# Side-chain changes in an antibody Fv directed at a clostridial nuclease domain

The target is a Clostridium protein containing a Phage-Barnase-EndoU-ColicinE5/D-RelE like nuclease 3 domain, and the sequence used may be a single domain of it. The site combines strand residues Y9, W10, M32, K85 and I87 with helical residues including M37, L41, P56, I57 and R62, and loop residues such as D55 and H88.

Target sequence: MSKNLNSYYWVGKISSNMGRIVNFNYTGVVYMSSGVMRHILKKHRSQLSKKNLHDPIGCIKRVIKNPDYIGTHPDKQGTSMEFVKCIHDNHILVAVDVDKEDGYIYISSMYPITDAKLESRICSGRFKKAIIR

Starting Fv: VH: QVQLQQSGAELVRPGASVTLSCKASGYAFLRNSMHWVKQTPVHGLEWIGTIYPGVDFSAYNQKFKGKAILTAGKSSSTAYMELRSLTSEDSAVYYCTGVGNGLQYWGQGTLVTVSA VL: DVVMTQTPLSLPVSLGDQASISCRSSQSIVDPDGDIQLHWYLQKPGQSPNLLIYKVSNRASGVPDRFSGSGSGTDFTLKISRVEAEDLGVYFCSQSLFGSFTFGGGTKLEIK

Computed backbone of the complex, before any changes:
Amino acid sequence: MSKNLNSYYWVGKISSNMGRIVNFNYTGVVYMSSGVMRHILKKHRSQLSKKNLHDPIGCIKRVIKNPDYIGTHPDKQGTSMEFVKCIHDNHILVAVDVDKEDGYIYISSMYPITDAKLESRICSGRFKKAIIR
Amino acid sequence: QVQLQQSGAELVRPGASVTLSCKASGYAFLRNSMHWVKQTPVHGLEWIGTIYPGVDFSAYNQKFKGKAILTAGKSSSTAYMELRSLTSEDSAVYYCTGVGNGLQYWGQGTLVTVSA
Amino acid sequence: DVVMTQTPLSLPVSLGDQASISCRSSQSIVDPDGDIQLHWYLQKPGQSPNLLIYKVSNRASGVPDRFSGSGSGTDFTLKISRVEAEDLGVYFCSQSLFGSFTFGGGTKLEIK
Repeated sequence: MSKNLNSYYWVGKISSNMGRIVNFNYTGVVYMSSGVMRHILKKHRSQLSKKNLHDPIGCIKRVIKNPDYIGTHPDKQGTSMEFVKCIHDNHILVAVDVDKEDGYIYISSMYPITDAKLESRICSGRFKKAIIR
Repeated sequence: QVQLQQSGAELVRPGASVTLSCKASGYAFLRNSMHWVKQTPVHGLEWIGTIYPGVDFSAYNQKFKGKAILTAGKSSSTAYMELRSLTSEDSAVYYCTGVGNGLQYWGQGTLVTVSA
Repeated sequence: DVVMTQTPLSLPVSLGDQASISCRSSQSIVDPDGDIQLHWYLQKPGQSPNLLIYKVSNRASGVPDRFSGSGSGTDFTLKISRVEAEDLGVYFCSQSLFGSFTFGGGTKLEIK
């Protein structure tokens, strides 16, 4: 059993309908570790604080549950998803990857994305409007 | 059945610190959050902060930042709150709460009395 | 900070009366999914608060249907259609937008 998964936080679920938008073939629970939390804070604490995003866990859960846009990094087709949702007038990007060895889905990053980058990625087709049941 | 069992009443002196505990049973402790709430007659119910034991992260009400420190024992399914540099204004009943729909599960409360 | 204002502070009623408690938020508490993060709690004498209503109008498990919640915008109401002796206590509204919480000052339901 992936016994370490019982010590991980559950932040959401990915359905096949979500994954098909970007050719992501994995489904199920999205896990989050304390290590990823430390990484997010190390890189983004100042930016999150300036934007009054004091509960990044709550933000991550909301973004995955009902995203406005779904995409994937061009170099990670089939093994990554990116989710974007507007929260407090900020677009929050959440990235997930697959652990190839154990086959589980986990949070790899979370941060506010600029309006310019969001528009660019929508226009290029990297981010697609999410239609989720 | 979810139960949140809090530690017993505390009588403490000004300037000291105290640590309160909240043991969860029947609650998916590592997959959920635990919240702390202060109750006084003057201010009513005030949210102190939230701990996410599974990711070792705590978020605080700005009013209580520096006053309260939230930690957890993962294997014991126990949340802890340290209250530092106690004054008479810290005299209150303190609750731990767990989520479901809203703040669904509440401990029985711990009375803290700060007296010279 | 979202301020929650409850009225009245005290609400004396006779058994069987309808009771109505108001709660107003200082700003919108609609989350990004369109849910209104407004909740009601009852604290009976000597007890911890208990969840009564979540997201404006949803009764928590085991809550009788004589309790109903309603509201929109920033104005919310809890109604008790026929007050019973077990309804005695202090009622609190709260908001939980984005993982922070603020509570109303409370309304004491007093039965004559």

Numbering is sequential along each chain. All structures and binding effects described here are computed, not measured. Each round modifies the working design, the best so far, and is compared with it.

## Round 1: light-chain F98D

Light-chain F98, in CDR-L3, packs against target I87 and H88. The F98D change is predicted to help binding and is carried forward.

The aspartate only grazes target K51, H54, D55 and H88. Heavy-chain W47 and F57 gain packing on target H54 and I57 respectively, while heavy-chain Y52 loses packing on target D55 and light-chain P32 on target K85. A small acid may suit these largely basic surroundings and let the Fv settle differently.

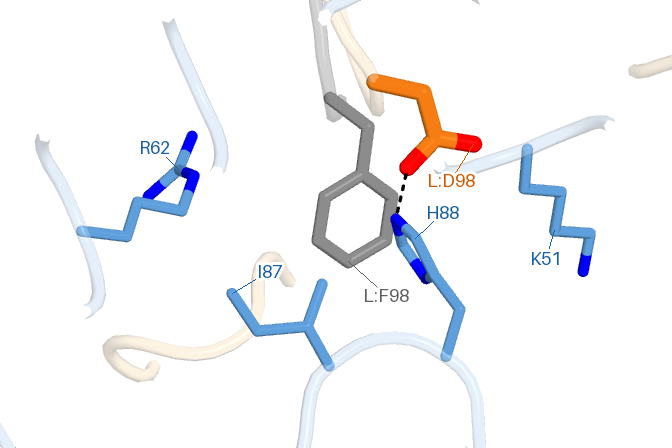
Light-chain F98D with target K51, R62, I87 and H88, showing the old side chain in gray, the new in orange and target residues in blue. Only one of the repeated predictions is pictured each time, with dashes for its possible hydrogen bonds; the discussion ignores those that don't recur across predictions.

## Round 2: light-chain P32L

Light-chain P32, in CDR-L1, rests on target R62 and I87. The binder bearing P32L is predicted to hold the target less well than the working design.

Leucine keeps both contacts, but light-chain D31 loses its packing and salt bridge with target R62, even as light-chain D98 gains a bridge to it. Proline's rigid backbone may help position the neighbouring acid.

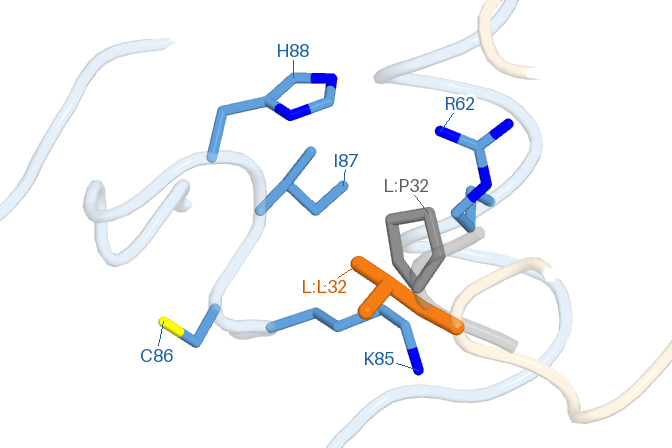
Light-chain P32L with target R62, K85, C86, I87 and H88.

## Round 3: heavy-chain G54P/light-chain P32N

Heavy-chain G54, in CDR-H2, brushes target S34, while light-chain P32 lies on target R62 and I87. Together, G54P/P32N severely compromise predicted affinity.

The model cannot place the variant reliably. Adding or removing a proline could distort either loop, but the two effects cannot be separated.

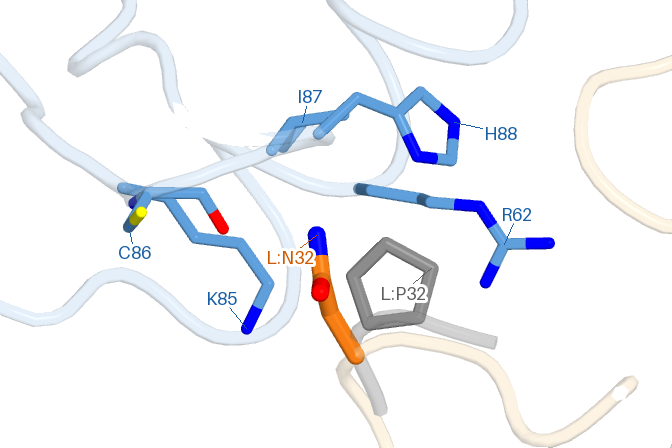
Light-chain P32N, laid onto the earlier design's pose, with target R62, K85, C86, I87 and H88.

## Round 4: heavy-chain F57L

Heavy-chain F57, in CDR-H2, covers target M37, L41, P56 and I57. With F57L, computed affinity worsens.

Leucine reaches only M37 and P56, suggesting that this hydrophobic patch needs the breadth of an aromatic ring.

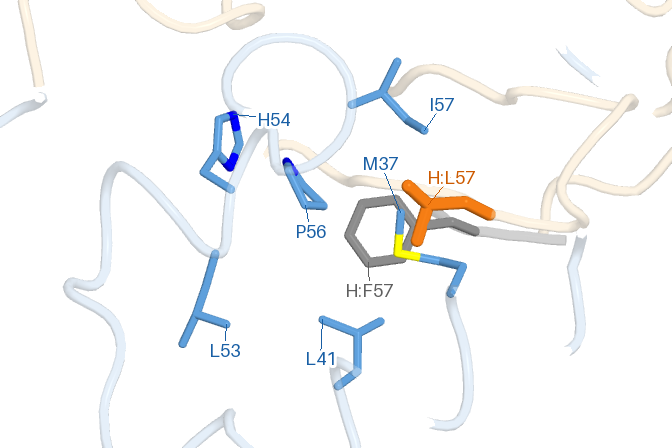
Heavy-chain F57L with target M37, L41, L53, H54, P56 and I57.

## Round 5: heavy-chain L30M

Heavy-chain L30, in CDR-H1, skims target S7 and Y9. The L30M change is predicted to be about neutral for binding and is not kept.

Methionine makes the same faint contacts, as befits a position at the rim of the interface.

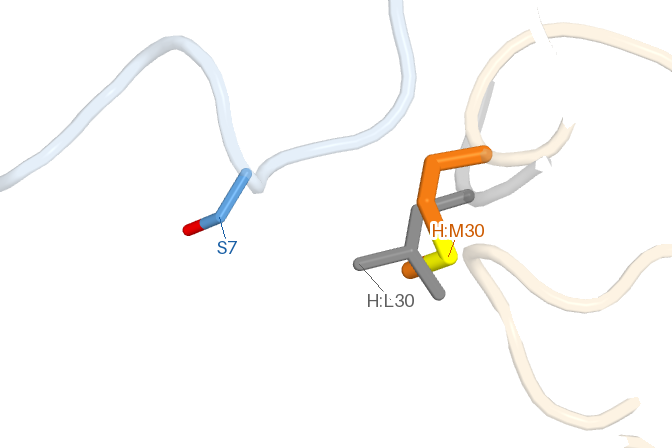
Heavy-chain L30M with target S7.

## Round 6: heavy-chain F57Y/light-chain S100Q

Heavy-chain F57 spans target M37, L41, P56 and I57, whereas light-chain S100, in CDR-L3, has no stable partner. The binder bearing F57Y/S100Q is predicted to bind better and becomes the working design.

Tyrosine retains M37, L41 and P56 and hydrogen-bonds to the backbone of target L53. The longer glutamine reaches target H54. Either could account for the gain, since neither is tested alone.

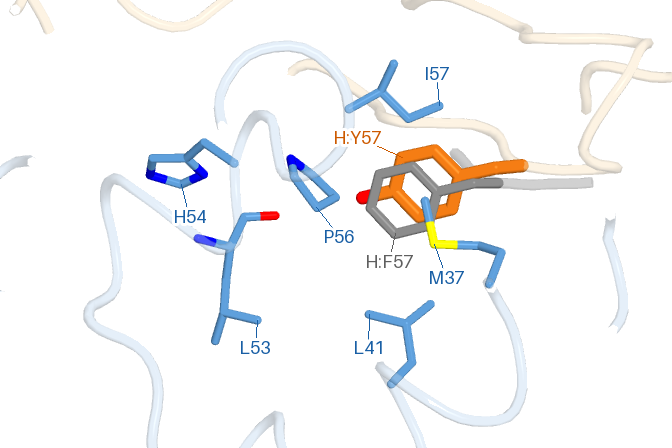
Heavy-chain F57Y with target M37, L41, L53, H54, P56 and I57.

## Round 7: heavy-chain Y57I

Heavy-chain Y57 packs on target M37, L41 and P56 and bonds to the L53 backbone. The Y57I change sharply reduces predicted affinity.

Isoleucine touches only M37 and cannot form the hydrogen bond. As with leucine, a compact aliphatic group appears unable to replace the ring.

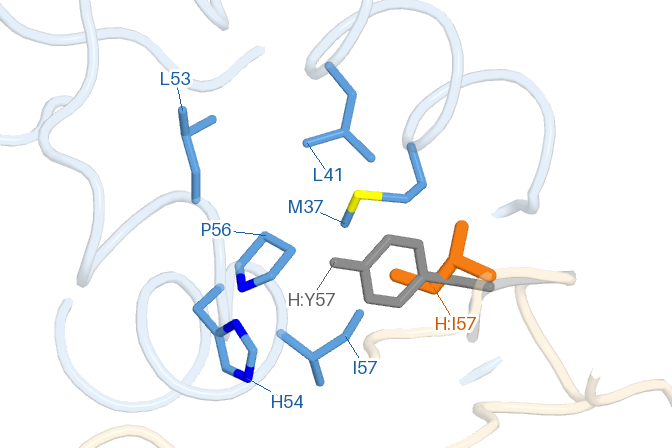
Heavy-chain Y57I with target M37, L41, L53, H54, P56 and I57.

## Round 8: light-chain D33R

Light-chain D33, in CDR-L1, forms salt bridges with target R62 and K85. With D33R, modelled affinity falls steeply.

No dependable binding pose emerges. The likely cause is repulsion, since a long cationic side chain would face the basic residues that the aspartate paired with.

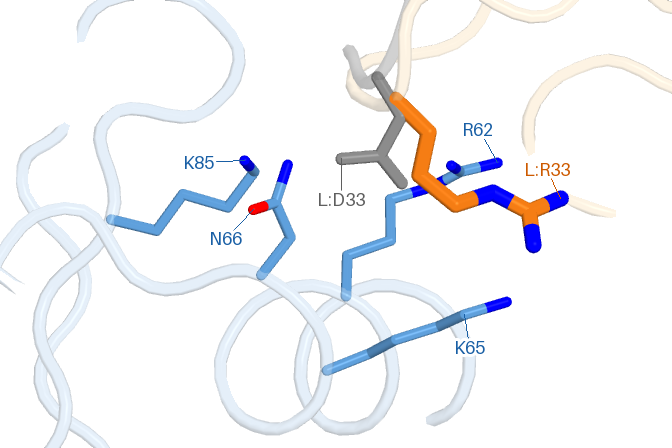
Light-chain D33R, laid onto the earlier design's pose, with target R62, K65, N66 and K85.

## Round 9: heavy-chain L30I

Heavy-chain L30 now lies loosely beside target N6, S7, Y8 and Y9. The L30I change leaves predicted binding about the same, and leucine stays.

Isoleucine packs on target S7 without evident benefit, again suggesting that similar hydrophobic residues are interchangeable here.

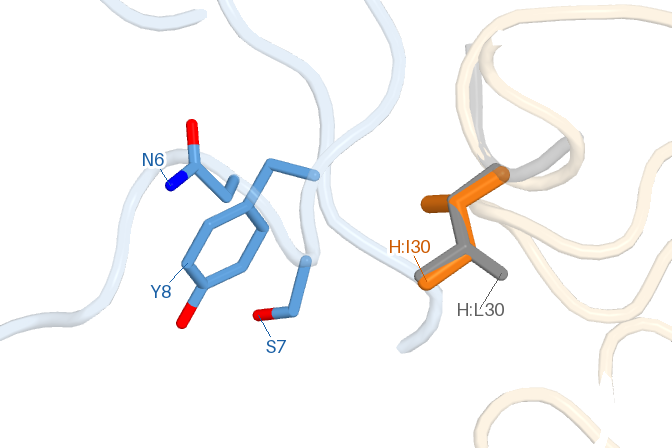
Heavy-chain L30I with target N6, S7 and Y8.

## Round 10: light-chain P32I

Light-chain P32 still contacts target R62 and I87. The binder bearing P32I is expected to bind more weakly than the working design.

Isoleucine adds packing on target K85, but light-chain D33 loses its salt bridge to that lysine, and light-chain D31 its packing on target R62. The extra hydrophobic contact seems to come at the expense of the flanking acids.

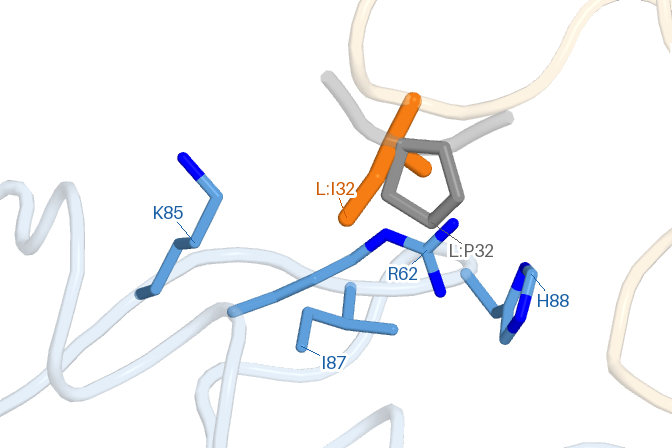
Light-chain P32I with target R62, K85, I87 and H88.

## Round 11: heavy-chain Y52G/light-chain D98G

Heavy-chain Y52, in CDR-H2, packs on target Y9 and I57, and light-chain D98 now packs against and hydrogen-bonds to target H88. The Y52G/D98G pair greatly compromises predicted affinity.

The variant's placement is uncertain. Glycine removes a contacting side chain from each chain and may loosen both loops, so neither change can be singled out.

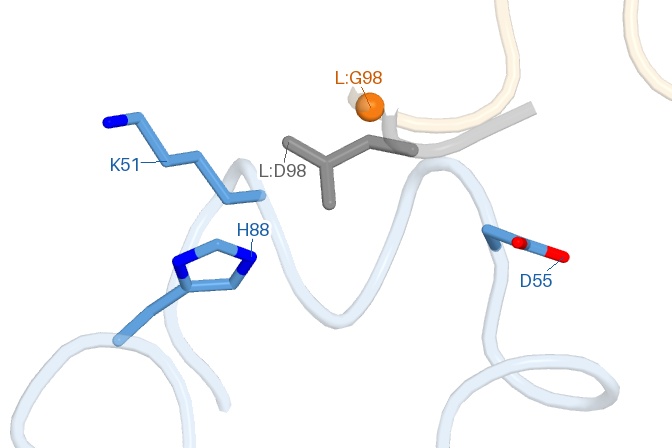
Light-chain D98G, laid onto the earlier design's pose, with target K51, D55 and H88.

## Round 12: heavy-chain R31S

Heavy-chain R31, in CDR-H1, lies against target W10. With R31S, computed affinity declines.

Serine hydrogen-bonds to the backbone of target Y8 but leaves W10. The new bond apparently cannot replace arginine's contact with the indole, which may include a cation–π attraction.

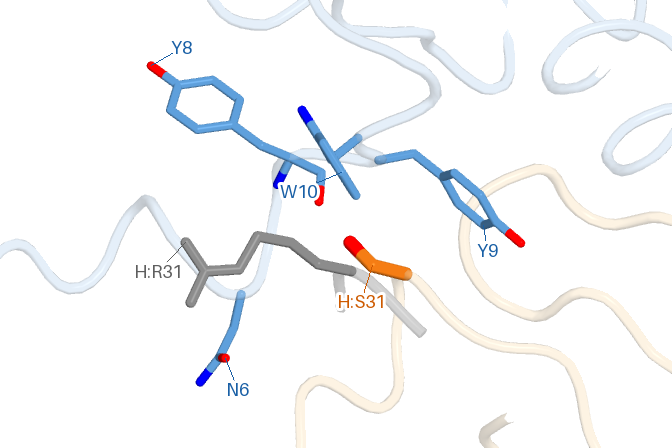
Heavy-chain R31S with target N6, Y8, Y9 and W10.

## Round 13: heavy-chain V55L

Heavy-chain V55, in CDR-H2, contacts target Y9 and M32. The V55L change is predicted to help binding and joins the working design.

Leucine keeps both partners and extends to target I57, on which heavy-chain Y57 now also packs. The longer side chain probably fills this hydrophobic recess more completely.

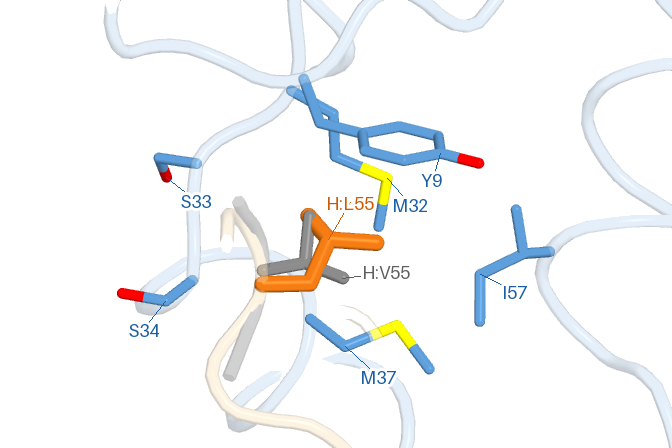
Heavy-chain V55L with target Y9, M32, S33, S34, M37 and I57.

## Round 14: heavy-chain A59Q

Heavy-chain A59, in CDR-H2, makes only glancing contact with target H54. The binder bearing A59Q is predicted to bind about as well as the working design, which keeps alanine.

Glutamine packs on H54 and hydrogen-bonds to the target backbone at L53 and H54, while light-chain D33 gains packing on target R62. These added contacts do not explain the unchanged outcome.

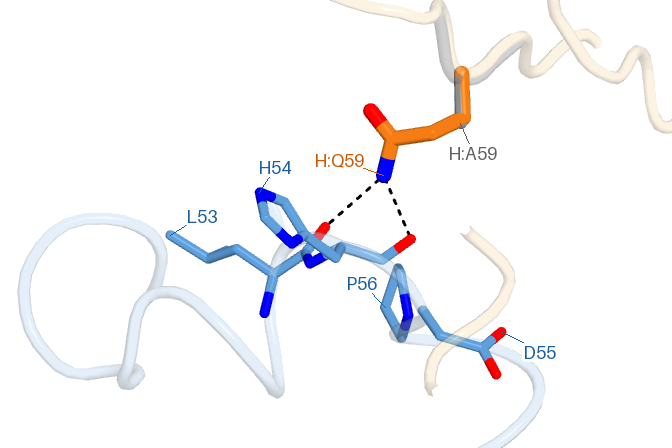
Heavy-chain A59Q with target L53, H54, D55 and P56.

## Round 15: light-chain P32Y

Light-chain P32 sits against target R62 and I87. The P32Y change compromises predicted affinity.

Tyrosine packs on I87 and H88 and bonds to the H88 backbone, and the light-chain G99 backbone bonds to target D55. However, position 32 leaves R62, and light-chain D33 loses its salt bridge there, which plausibly outweighs the gains.

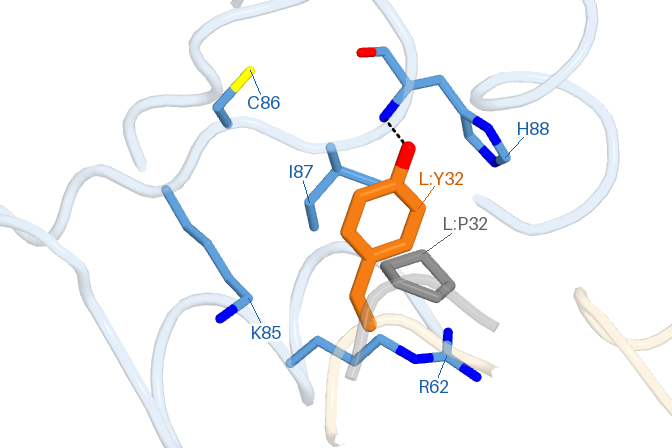
Light-chain P32Y with target R62, K85, C86, I87 and H88.

## Round 16: light-chain P32T

Threonine now replaces the light-chain proline that touches target R62 and I87. With P32T, modelled affinity worsens.

Only the I87 contact survives, although the light-chain G99 backbone again bonds to target D55. Every single replacement of P32 costs the loop some contact with R62, suggesting that proline shapes CDR-L1 to fit this arginine.

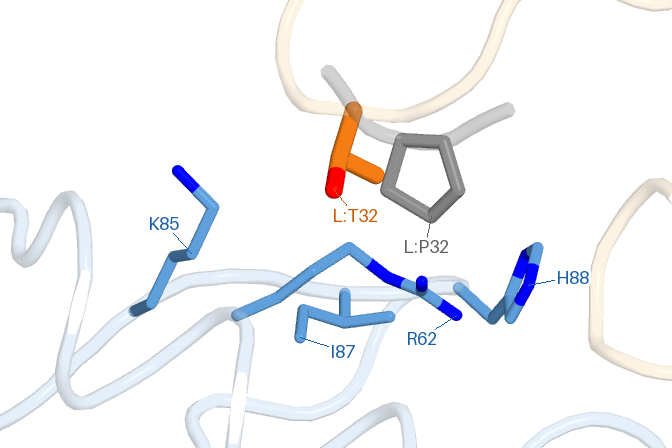
Light-chain P32T with target R62, K85, I87 and H88.

## Round 17: heavy-chain R31Y

Heavy-chain R31 packs on target W10 and now also hydrogen-bonds to target N6. The R31Y change is predicted to hurt binding badly.

Tyrosine abandons both for target Y8. Heavy-chain Y52 gains contacts with target H54, D55 and P56, while heavy-chain L30 loses target S7 and heavy-chain Y57 loses target I57. As with serine, losing W10 appears costly, and the ring may also displace the heavy chain.

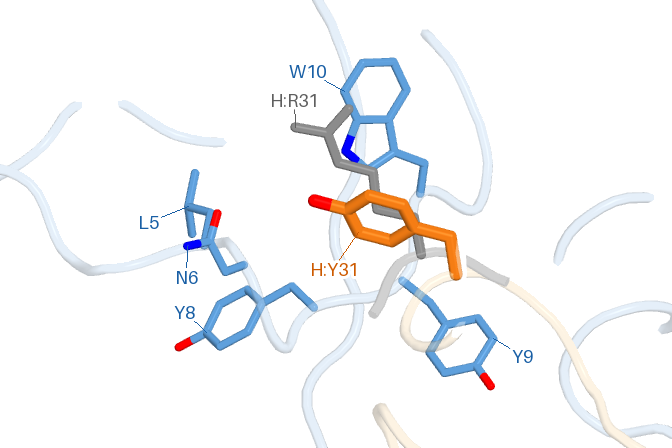
Heavy-chain R31Y with target L5, N6, Y8, Y9 and W10.

## The final design

The best design, from round 13, carries heavy-chain V55L/F57Y and light-chain F98D/S100Q. It is predicted to bind far better than the starting Fv, with a confidently modelled interface.

Final Fv: VH: QVQLQQSGAELVRPGASVTLSCKASGYAFLRNSMHWVKQTPVHGLEWIGTIYPGLDYSAYNQKFKGKAILTAGKSSSTAYMELRSLTSEDSAVYYCTGVGNGLQYWGQGTLVTVSA VL: DVVMTQTPLSLPVSLGDQASISCRSSQSIVDPDGDIQLHWYLQKPGQSPNLLIYKVSNRASGVPDRFSGSGSGTDFTLKISRVEAEDLGVYFCSQSLDGQFTFGGGTKLEIK

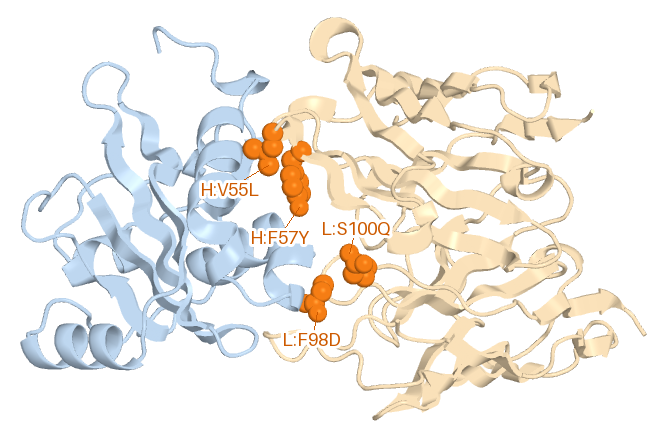
The final complex, with the target pale blue, the binder pale orange and side chains that differ from the start as orange spheres.

## What the target wants from a binder

On the hydrophobic face, the predictions favor an aromatic ring at heavy-chain 57 over target M37, L41 and P56, and leucine at heavy-chain 55 against target Y9, M32 and I57. Arginine is preferred at heavy-chain 31, beside target W10. Heavy-chain 30 and 59 tolerate the changes tried, without predicted gain.

On the basic face, they favor light-chain D31, P32 and D33 against target R62, K85 and I87, with aspartate at light-chain 98 near target H88. Heavy-chain Y52, light-chain Q100 and the choice of tyrosine over phenylalanine at heavy-chain 57 are supported only by paired changes.

The predictions argue against branched aliphatic residues at heavy-chain 57, serine or tyrosine at heavy-chain 31, a positive charge at light-chain 33, and replacing light-chain P32, even when the replacement makes new contacts.